# Redesigning an antibody Fv against a bacterial BrnT family toxin

The target is a BrnT family toxin: MALEFEWDENKATANYQKHGISFDEAKTVFNDPFSLTIADPQHSLDEDRYIDIGLSAKGRILVIVYTERKSKIRIISCRQATAREQSTYEQQ

The starting Fv has a heavy chain (HC) and a light chain (LC), each numbered sequentially: VH: QVQLVQSGAEVKKPGASVKVSCKAFGYTFTSHAIHWVRQAPGQGLEWVGWINTKRGSANYAQKFQGRVTMTRDTSISTAYMELSRLRSDDTAVYYCARELNPLVPSDIWGQGTMVTVSS VL: DIQMTQSPSSVSASVGDRVTIACRASESIDSALNWYQQRPGKAPQLLIYAASRLQSGVPSRFSGSGSGTDFTLTINSLQPEDFATYYCQQDYDWPLTFGGGTKLEIK

This is the structural model for those sequences.
Amino acid sequence: MALEFEWDENKATANYQKHGISFDEAKTVFNDPFSLTIADPQHSLDEDRYIDIGLSAKGRILVIVYTERKSKIRIISCRQATAREQSTYEQQ
Amino acid sequence: QVQLVQSGAEVKKPGASVKVSCKAFGYTFTSHAIHWVRQAPGQGLEWVGWINTKRGSANYAQKFQGRVTMTRDTSISTAYMELSRLRSDDTAVYYCARELNPLVPSDIWGQGTMVTVSS
Amino acid sequence: DIQMTQSPSSVSASVGDRVTIACRASESIDSALNWYQQRPGKAPQLLIYAASRLQSGVPSRFSGSGSGTDFTLTINSLQPEDFATYYCQQDYDWPLTFGGGTKLEIK
């Protein structure tokens, strides 16, 4: 079953301006079988937030903040992984 | 219970080497990198390097390049830091620390190992 | 290397006070800034990562803010157990580097 994605287009535009990463690229991280998922409990008081780190279709390691809404993944933000985060991803 | 237990204090002469161990308990050792950080008496924290515990590759701060070697033995869940050609300014407490995941860095620290270098 | 400058180097405050500690990076590190607490004779403990995210088990009176080059750690309603030295650390790029520390003394 294919994952379905959604996002706020204004947030996607702002994220691209700040980090140079489109949400269309970000969603490809969810195809990475080696991606890591981390719960974000501080933001989870109102709704469950998660952070994924993984390889995008363009060969970059990205960090994605998102929520799950029923059958959809709502992307909130994304950026390129730092050197430390990339090393942690490669530790696995 | 998750913890890192380090080897005991060492007293060394200048020019010698020291090898500090860091044994992991309560988690899968090869799933988490190990950082080494030192602290000279009355001074701040200084990063020495880190080791990929699954593959054994390591990166060192340039200051220590050529004098430090980080290794591990996955069969006993233990990381090692060896520092050679010791000088008096290498006197410090040496800590190991586990890197939890890409988001949360060094979450669990060993108790520290005092290395004293004196003539 | 990315240099981290902390200020002040020490501060004396009373229980219940609000204390702010500053950390500046020599170049932009985005939000890759961690804060550690070190009590006398103990190993450092992680307080805050990614500039503003509170580590599990850390009291909510601690908060962090900032991005780019300028960061702050704030302790609201200082408690006796908060007597410690605080270090910022960047993990944006190798080598990882720490600030010089801020010693918090409680009157």

All structures and binding outcomes here are computed predictions, and none has been checked by experiment.

## LC D93K

LC Asp93, in CDR-L3, only grazes target Ala83. What does reversing its charge do?

Result: Predicted affinity rises, and this variant becomes the current lead. Lys93 is just as peripheral, so its own contacts do not explain the gain. Elsewhere, hydrogen bonds form to target Arg84, Ser87 and Glu90, while HC Glu99 loses its salt bridge to Arg84 and CDR-H3 sheds some packing. The benefit may be indirect.

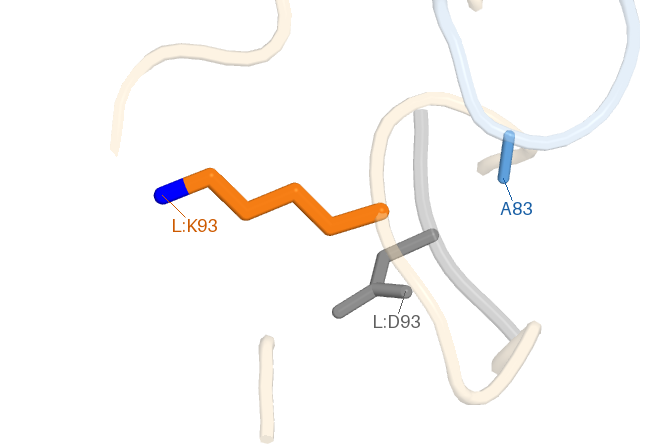
LC D93K beside target Ala83, with the old side chain in gray, the new one in orange and the target in blue. Each close-up shows one of several predicted models, with close polar atoms joined by dashes; the text goes by what most predictions agree on, which may be fewer bonds.

## HC R55H + E99W

HC Arg55, in CDR-H2, hydrogen-bonds to the backbone of target Glu90 and Gln92. HC Glu99, in CDR-H3, rests against target Arg84 and hydrogen-bonds to Ser87 and Thr88. How do rings fare in their place?

Result: Predicted affinity falls, so the current lead stays. His55 only brushes its neighbours, and Trp99 keeps the Arg84 packing without the hydrogen bonds. Lost polar contacts at either position could be responsible.

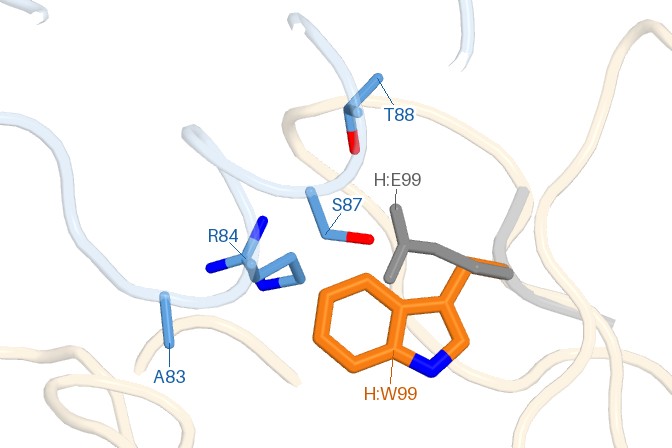
HC E99W with target Ala83, Arg84, Ser87 and Thr88.

## LC W94Y

LC Trp94, in CDR-L3, lies against target Ala83 and Ser87 and hydrogen-bonds to Gln86. What happens with a different aromatic residue?

Result: The replacement is dropped because predicted affinity decreases. Tyr94 still meets Ala83 and now hydrogen-bonds to Ser87, but gives up the Ser87 packing and the Gln86 bond. LC Arg53 gains a salt bridge to target Asp40, apparently too little to compensate. Tryptophan's broader ring and its NH probably fit this helix better.

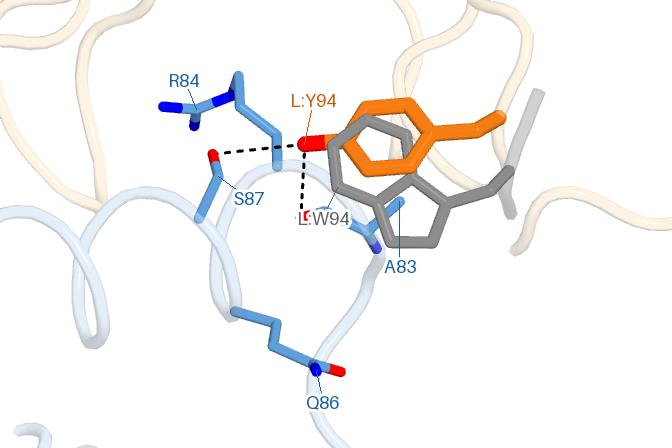
LC W94Y with target Ala83, Arg84, Gln86 and Ser87.

## HC L100W + L103E

In CDR-H3, HC Leu100 makes no lasting contact, and HC Leu103 skims target Ile38 and Arg84. What do a large ring and an acid bring?

Result: Predicted affinity increases, and both replacements join the current lead. Trp100 packs against Arg84 and bonds to it through the backbone, while Glu103 settles against Ile38. These gains seem to outweigh contacts lost by HC Glu99 and Asn101, though this variant cannot divide the credit.

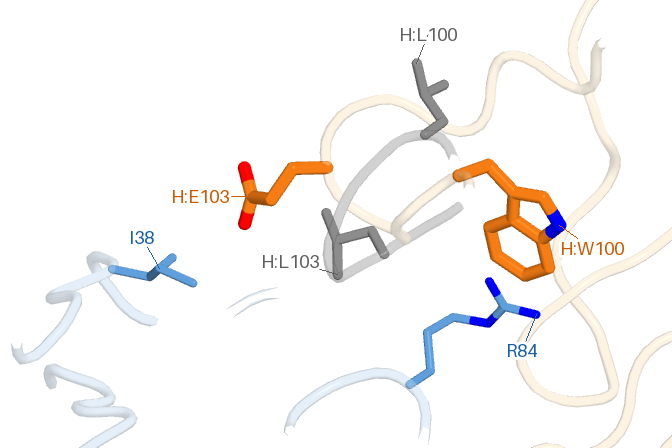
HC L100W + L103E near target Ile38 and Arg84, with the old binder laid onto the new pose.

## HC W50H + R55K + P102Y

HC Trp50, in CDR-H2, packs against target Ser87, and HC Arg55 bonds to the backbone of target Glu90 and Gln92. HC Pro102, in CDR-H3, hardly reaches target Arg84. What follows from replacing all three?

Result: Predicted affinity rises, and the trio is carried forward. Tyr102 covers target Ile38, Ile53 and Thr88, and its backbone bonds to Arg84 and Thr88. His50 loosens from Ser87, and Lys55 keeps only the Glu90 bond. HC Trp100 releases Arg84 as neighbouring loop residues engage it. Burial of the isoleucines is a plausible cause, but the tyrosine is not tested alone.

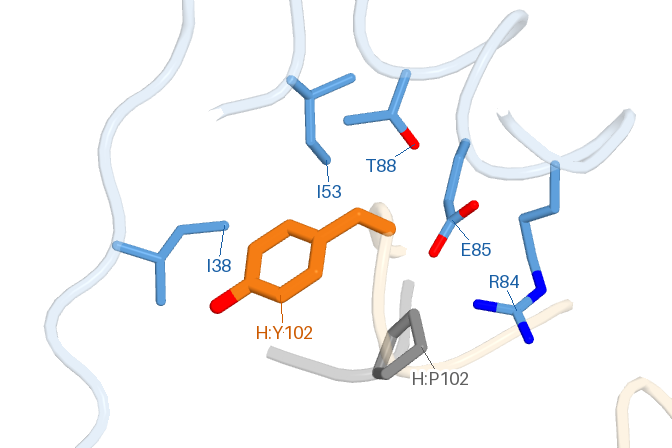
HC P102Y among target Ile38, Ile53, Arg84, Glu85 and Thr88, with the old binder laid onto the new pose.

## HC T30L + LC D91I + LC Y92W

The backbone of HC Thr30, in CDR-H1, bonds to target Gln91. In CDR-L3, LC Asp91 packs and forms a salt bridge with target Arg84, and LC Tyr92 leans on target Thr82; both also pair with the target's backbone. How do more hydrophobic residues perform?

Result: Predicted affinity falls sharply, and the variant is discarded. No reliable bound structure emerges, so there are no new contacts to read. Removing the acid beside Arg84 is one suspect among the three replacements.

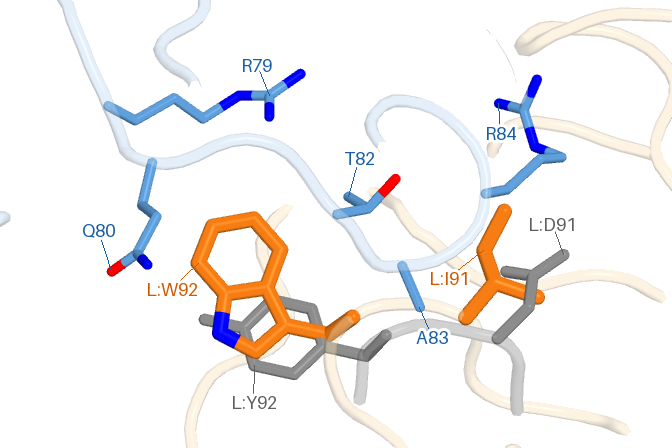
LC D91I + Y92W with target Arg79, Gln80, Thr82, Ala83 and Arg84.

## HC E103D

HC Glu103 now holds target Arg84 through a backbone hydrogen bond. Does the length of its acidic side chain matter?

Result: Predicted affinity is essentially unchanged, and the current lead keeps glutamate. Asp103 makes the same bond, and HC Tyr102 adds packing against target Glu85. With the charge preserved, either length seems acceptable.

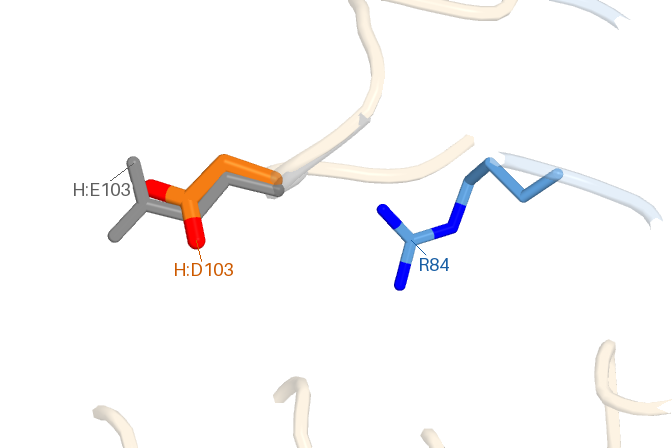
HC E103D beside target Arg84.

## HC T30V + T53S + Y102I

HC Thr30 and HC Thr53, the latter in CDR-H2, hydrogen-bond to target Gln91. HC Tyr102 covers target Ile38, Ile53 and Thr88. Where do these three replacements take the design?

Result: Predicted affinity decreases, and none is kept. Val30 and Ser53 preserve the Gln91 bonds. Ile102 touches Ile53, Glu85 and Thr88 but loses Ile38 and its backbone bond to Thr88. That points tentatively to position 102, without clearing the other two.

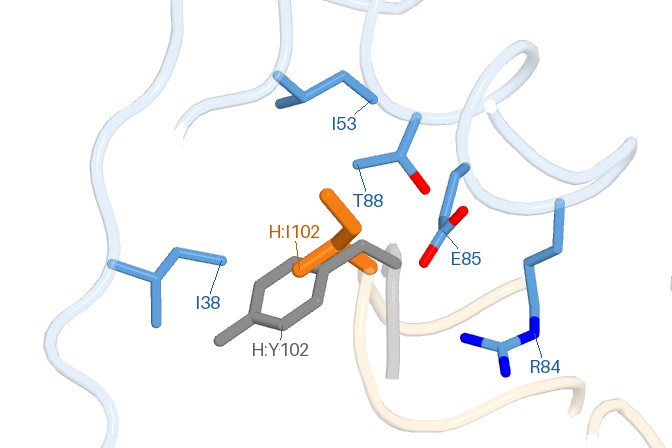
HC Y102I with target Ile38, Ile53, Arg84, Glu85 and Thr88.

## HC Y102T + LC D91S + LC W94Y

HC Tyr102 sits on the target's isoleucines, LC Asp91 pairs with target Arg84, and LC Trp94 meets target Ala83, Gln86 and Ser87. What if each becomes a smaller, hydroxyl-bearing residue?

Result: A steep fall in predicted affinity leaves the current lead in place. The Fv cannot be positioned with confidence. W94Y is already unfavorable alone, and the larger loss suggests that one or both of the other replacements add to the harm.

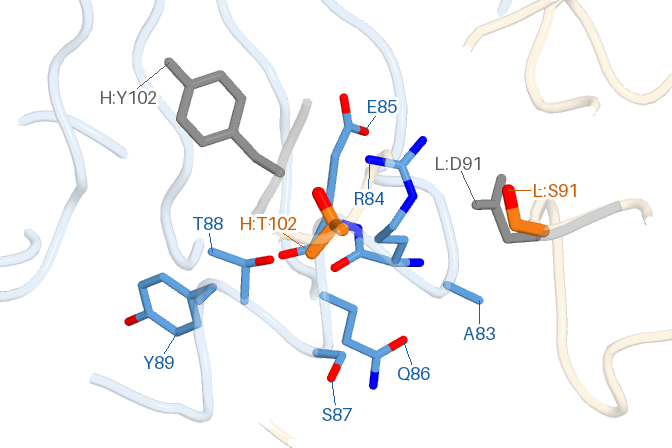
HC Y102T + LC D91S near target Ala83 through Tyr89, with the variant laid onto the earlier design's pose.

## HC E99D

HC Glu99 packs against target Arg84 and hydrogen-bonds to Ser87. What does shortening it by one carbon do?

Result: Predicted affinity holds about level, so Glu99 stays. Asp99 keeps the Ser87 bond and forms a salt bridge with Arg84. Among other shifts in the loop, HC Tyr102 leaves target Ile38 and Ile53 and bonds to Thr82. The gains and losses may cancel.

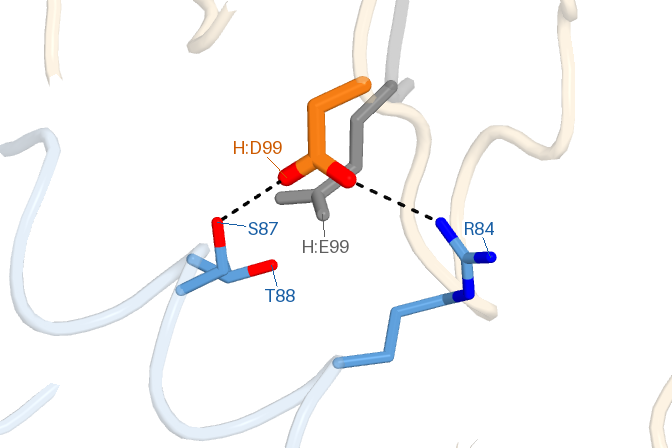
HC E99D with target Arg84, Ser87 and Thr88.

## LC D91W + Y92S

LC Asp91 pairs its charge with target Arg84, while LC Tyr92 rests on target Thr82. What happens with a ring at 91 and a small polar residue at 92?

Result: Predicted affinity decreases greatly, and the pair is set aside. The modelled complex is too uncertain to show contacts. Tryptophan can stack against arginine, but here lost charge pairing, crowding or the missing tyrosine may dominate.

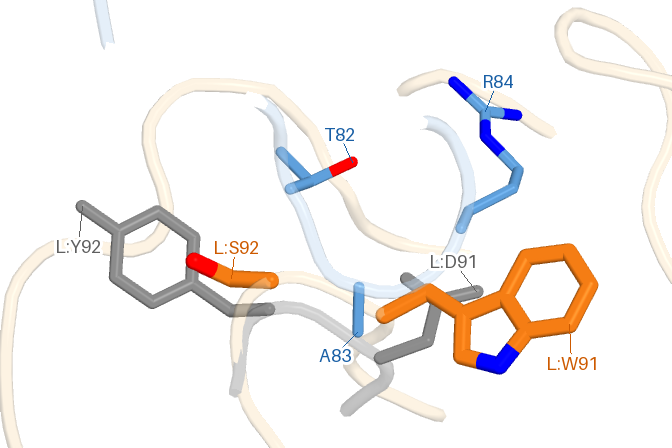
LC D91W + Y92S with target Thr82, Ala83 and Arg84.

## HC T53L

HC Thr53 hydrogen-bonds to target Gln91 through both backbone and side chain. How does leucine compare?

Result: Threonine is retained, since predicted affinity falls. Leu53 has no hydroxyl and keeps only the backbone bond, and HC Lys55 loses its bond to target Glu90. Serine preserves both Gln91 bonds in an earlier variant, so a small hydroxyl-bearing residue probably suits this spot.

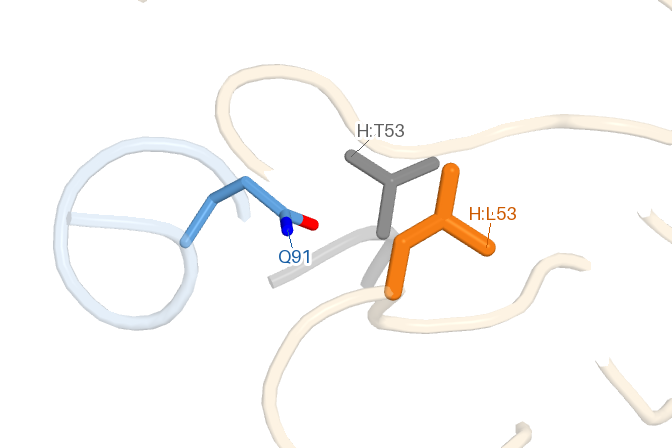
HC T53L beside target Gln91.

## HC S31N + LC D91I

HC Ser31, in CDR-H1, makes only glancing contact with target Gln91, and LC Asp91 forms a salt bridge with target Arg84. What comes of an amide at the first site and a branched hydrocarbon at the second?

Result: Predicted affinity falls a long way, with no dependable binding arrangement, and the current lead stands. Every variant that replaces LC Asp91 behaves like this, which strongly suggests the acid matters, although it is never replaced alone.

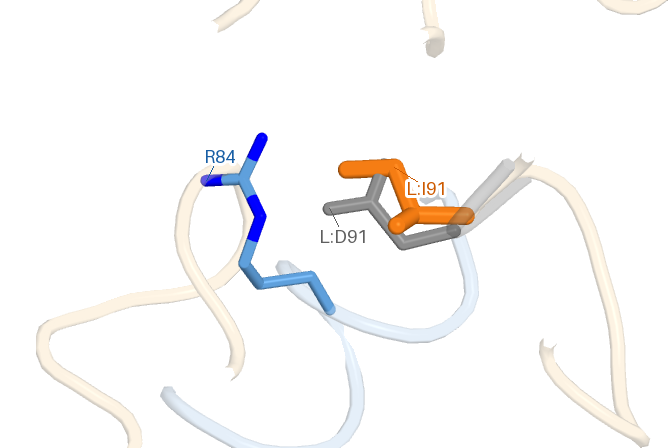
LC D91I near target Arg84, with the variant laid onto the earlier design's pose.

## HC E103I

HC Glu103 uses its backbone to bond to target Arg84. What is the effect of a nonpolar side chain here?

Result: Predicted affinity decreases, so glutamate remains. Ile103 keeps the bond, and nearby residues even gain contacts with target Glu85 and Thr88, leaving the loss unexplained by contacts. Since aspartate is tolerated, negative charge near Arg84 may help without a direct salt bridge.

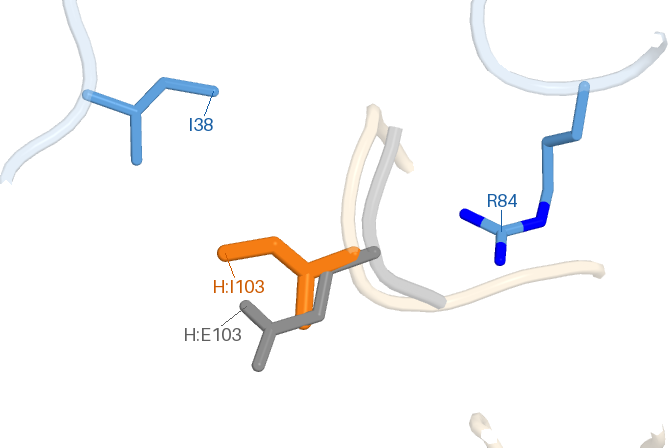
HC E103I with target Ile38 and Arg84.

## HC N52K + LC W94F

HC Asn52, in CDR-H2, bonds to the backbone of target Glu90 and lies against Gln91. LC Trp94 contacts target Ala83, Gln86 and Ser87. How do lysine and phenylalanine do?

Result: Predicted affinity falls, and neither is adopted. Lys52 gains a salt bridge with Glu90, but the bonds from HC positions 52 and 55 to that residue's backbone disappear. Phe94 retains only Ala83. As with tyrosine there, losing Gln86 may contribute, though the two replacements cannot be separated.

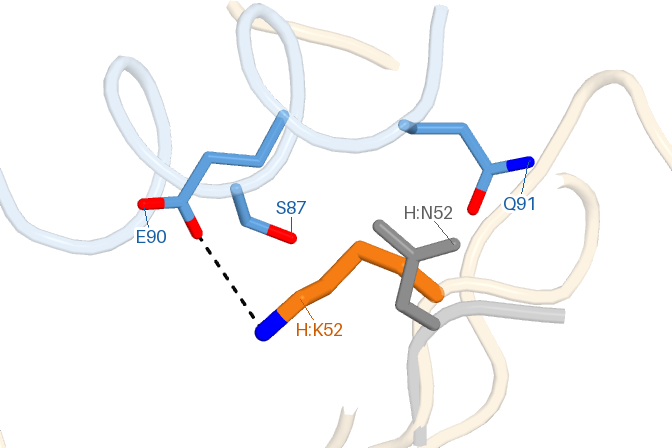
HC N52K with target Ser87, Glu90 and Gln91.

## HC W50H + R55K + L100W + P102Y + L103E with LC D93K

The best design overall carries these six replacements, and its predicted affinity is far above that of the starting Fv: VH: QVQLVQSGAEVKKPGASVKVSCKAFGYTFTSHAIHWVRQAPGQGLEWVGHINTKKGSANYAQKFQGRVTMTRDTSISTAYMELSRLRSDDTAVYYCAREWNYEVPSDIWGQGTMVTVSS VL: DIQMTQSPSSVSASVGDRVTIACRASESIDSALNWYQQRPGKAPQLLIYAASRLQSGVPSRFSGSGSGTDFTLTINSLQPEDFATYYCQQDYKWPLTFGGGTKLEIK

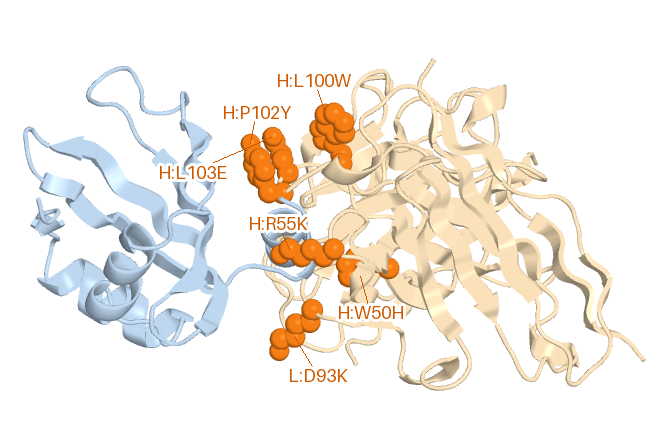
The whole final complex, with the target in pale blue, the binder in pale orange and the replaced side chains as orange spheres.

## What this target wants from a binder

The predictions favor a binder that follows the target helix from Ala83 to Gln91 and surrounds Arg84 with acids. Aspartate at LC 91 appears most important, while either glutamate or aspartate serves at HC 99 and HC 103.

They also favor tryptophan at LC 94, which combines packing with a hydrogen bond to target Gln86, and lysine over aspartate at LC 93. Tyrosine at HC 102 covers target Ile38 and Ile53, though its support comes only from combined replacements. Near target Glu90 and Gln91, compact polar residues appear preferable: threonine at HC 53 and, less certainly, asparagine at HC 52.

To preserve predicted affinity, avoid removing the LC 91 acid, shrinking the LC 94 ring, or placing hydrophobic side chains at HC 53, HC 103 and probably HC 99. A new modelled salt bridge is worth weighing against the packing and hydrogen bonds it displaces.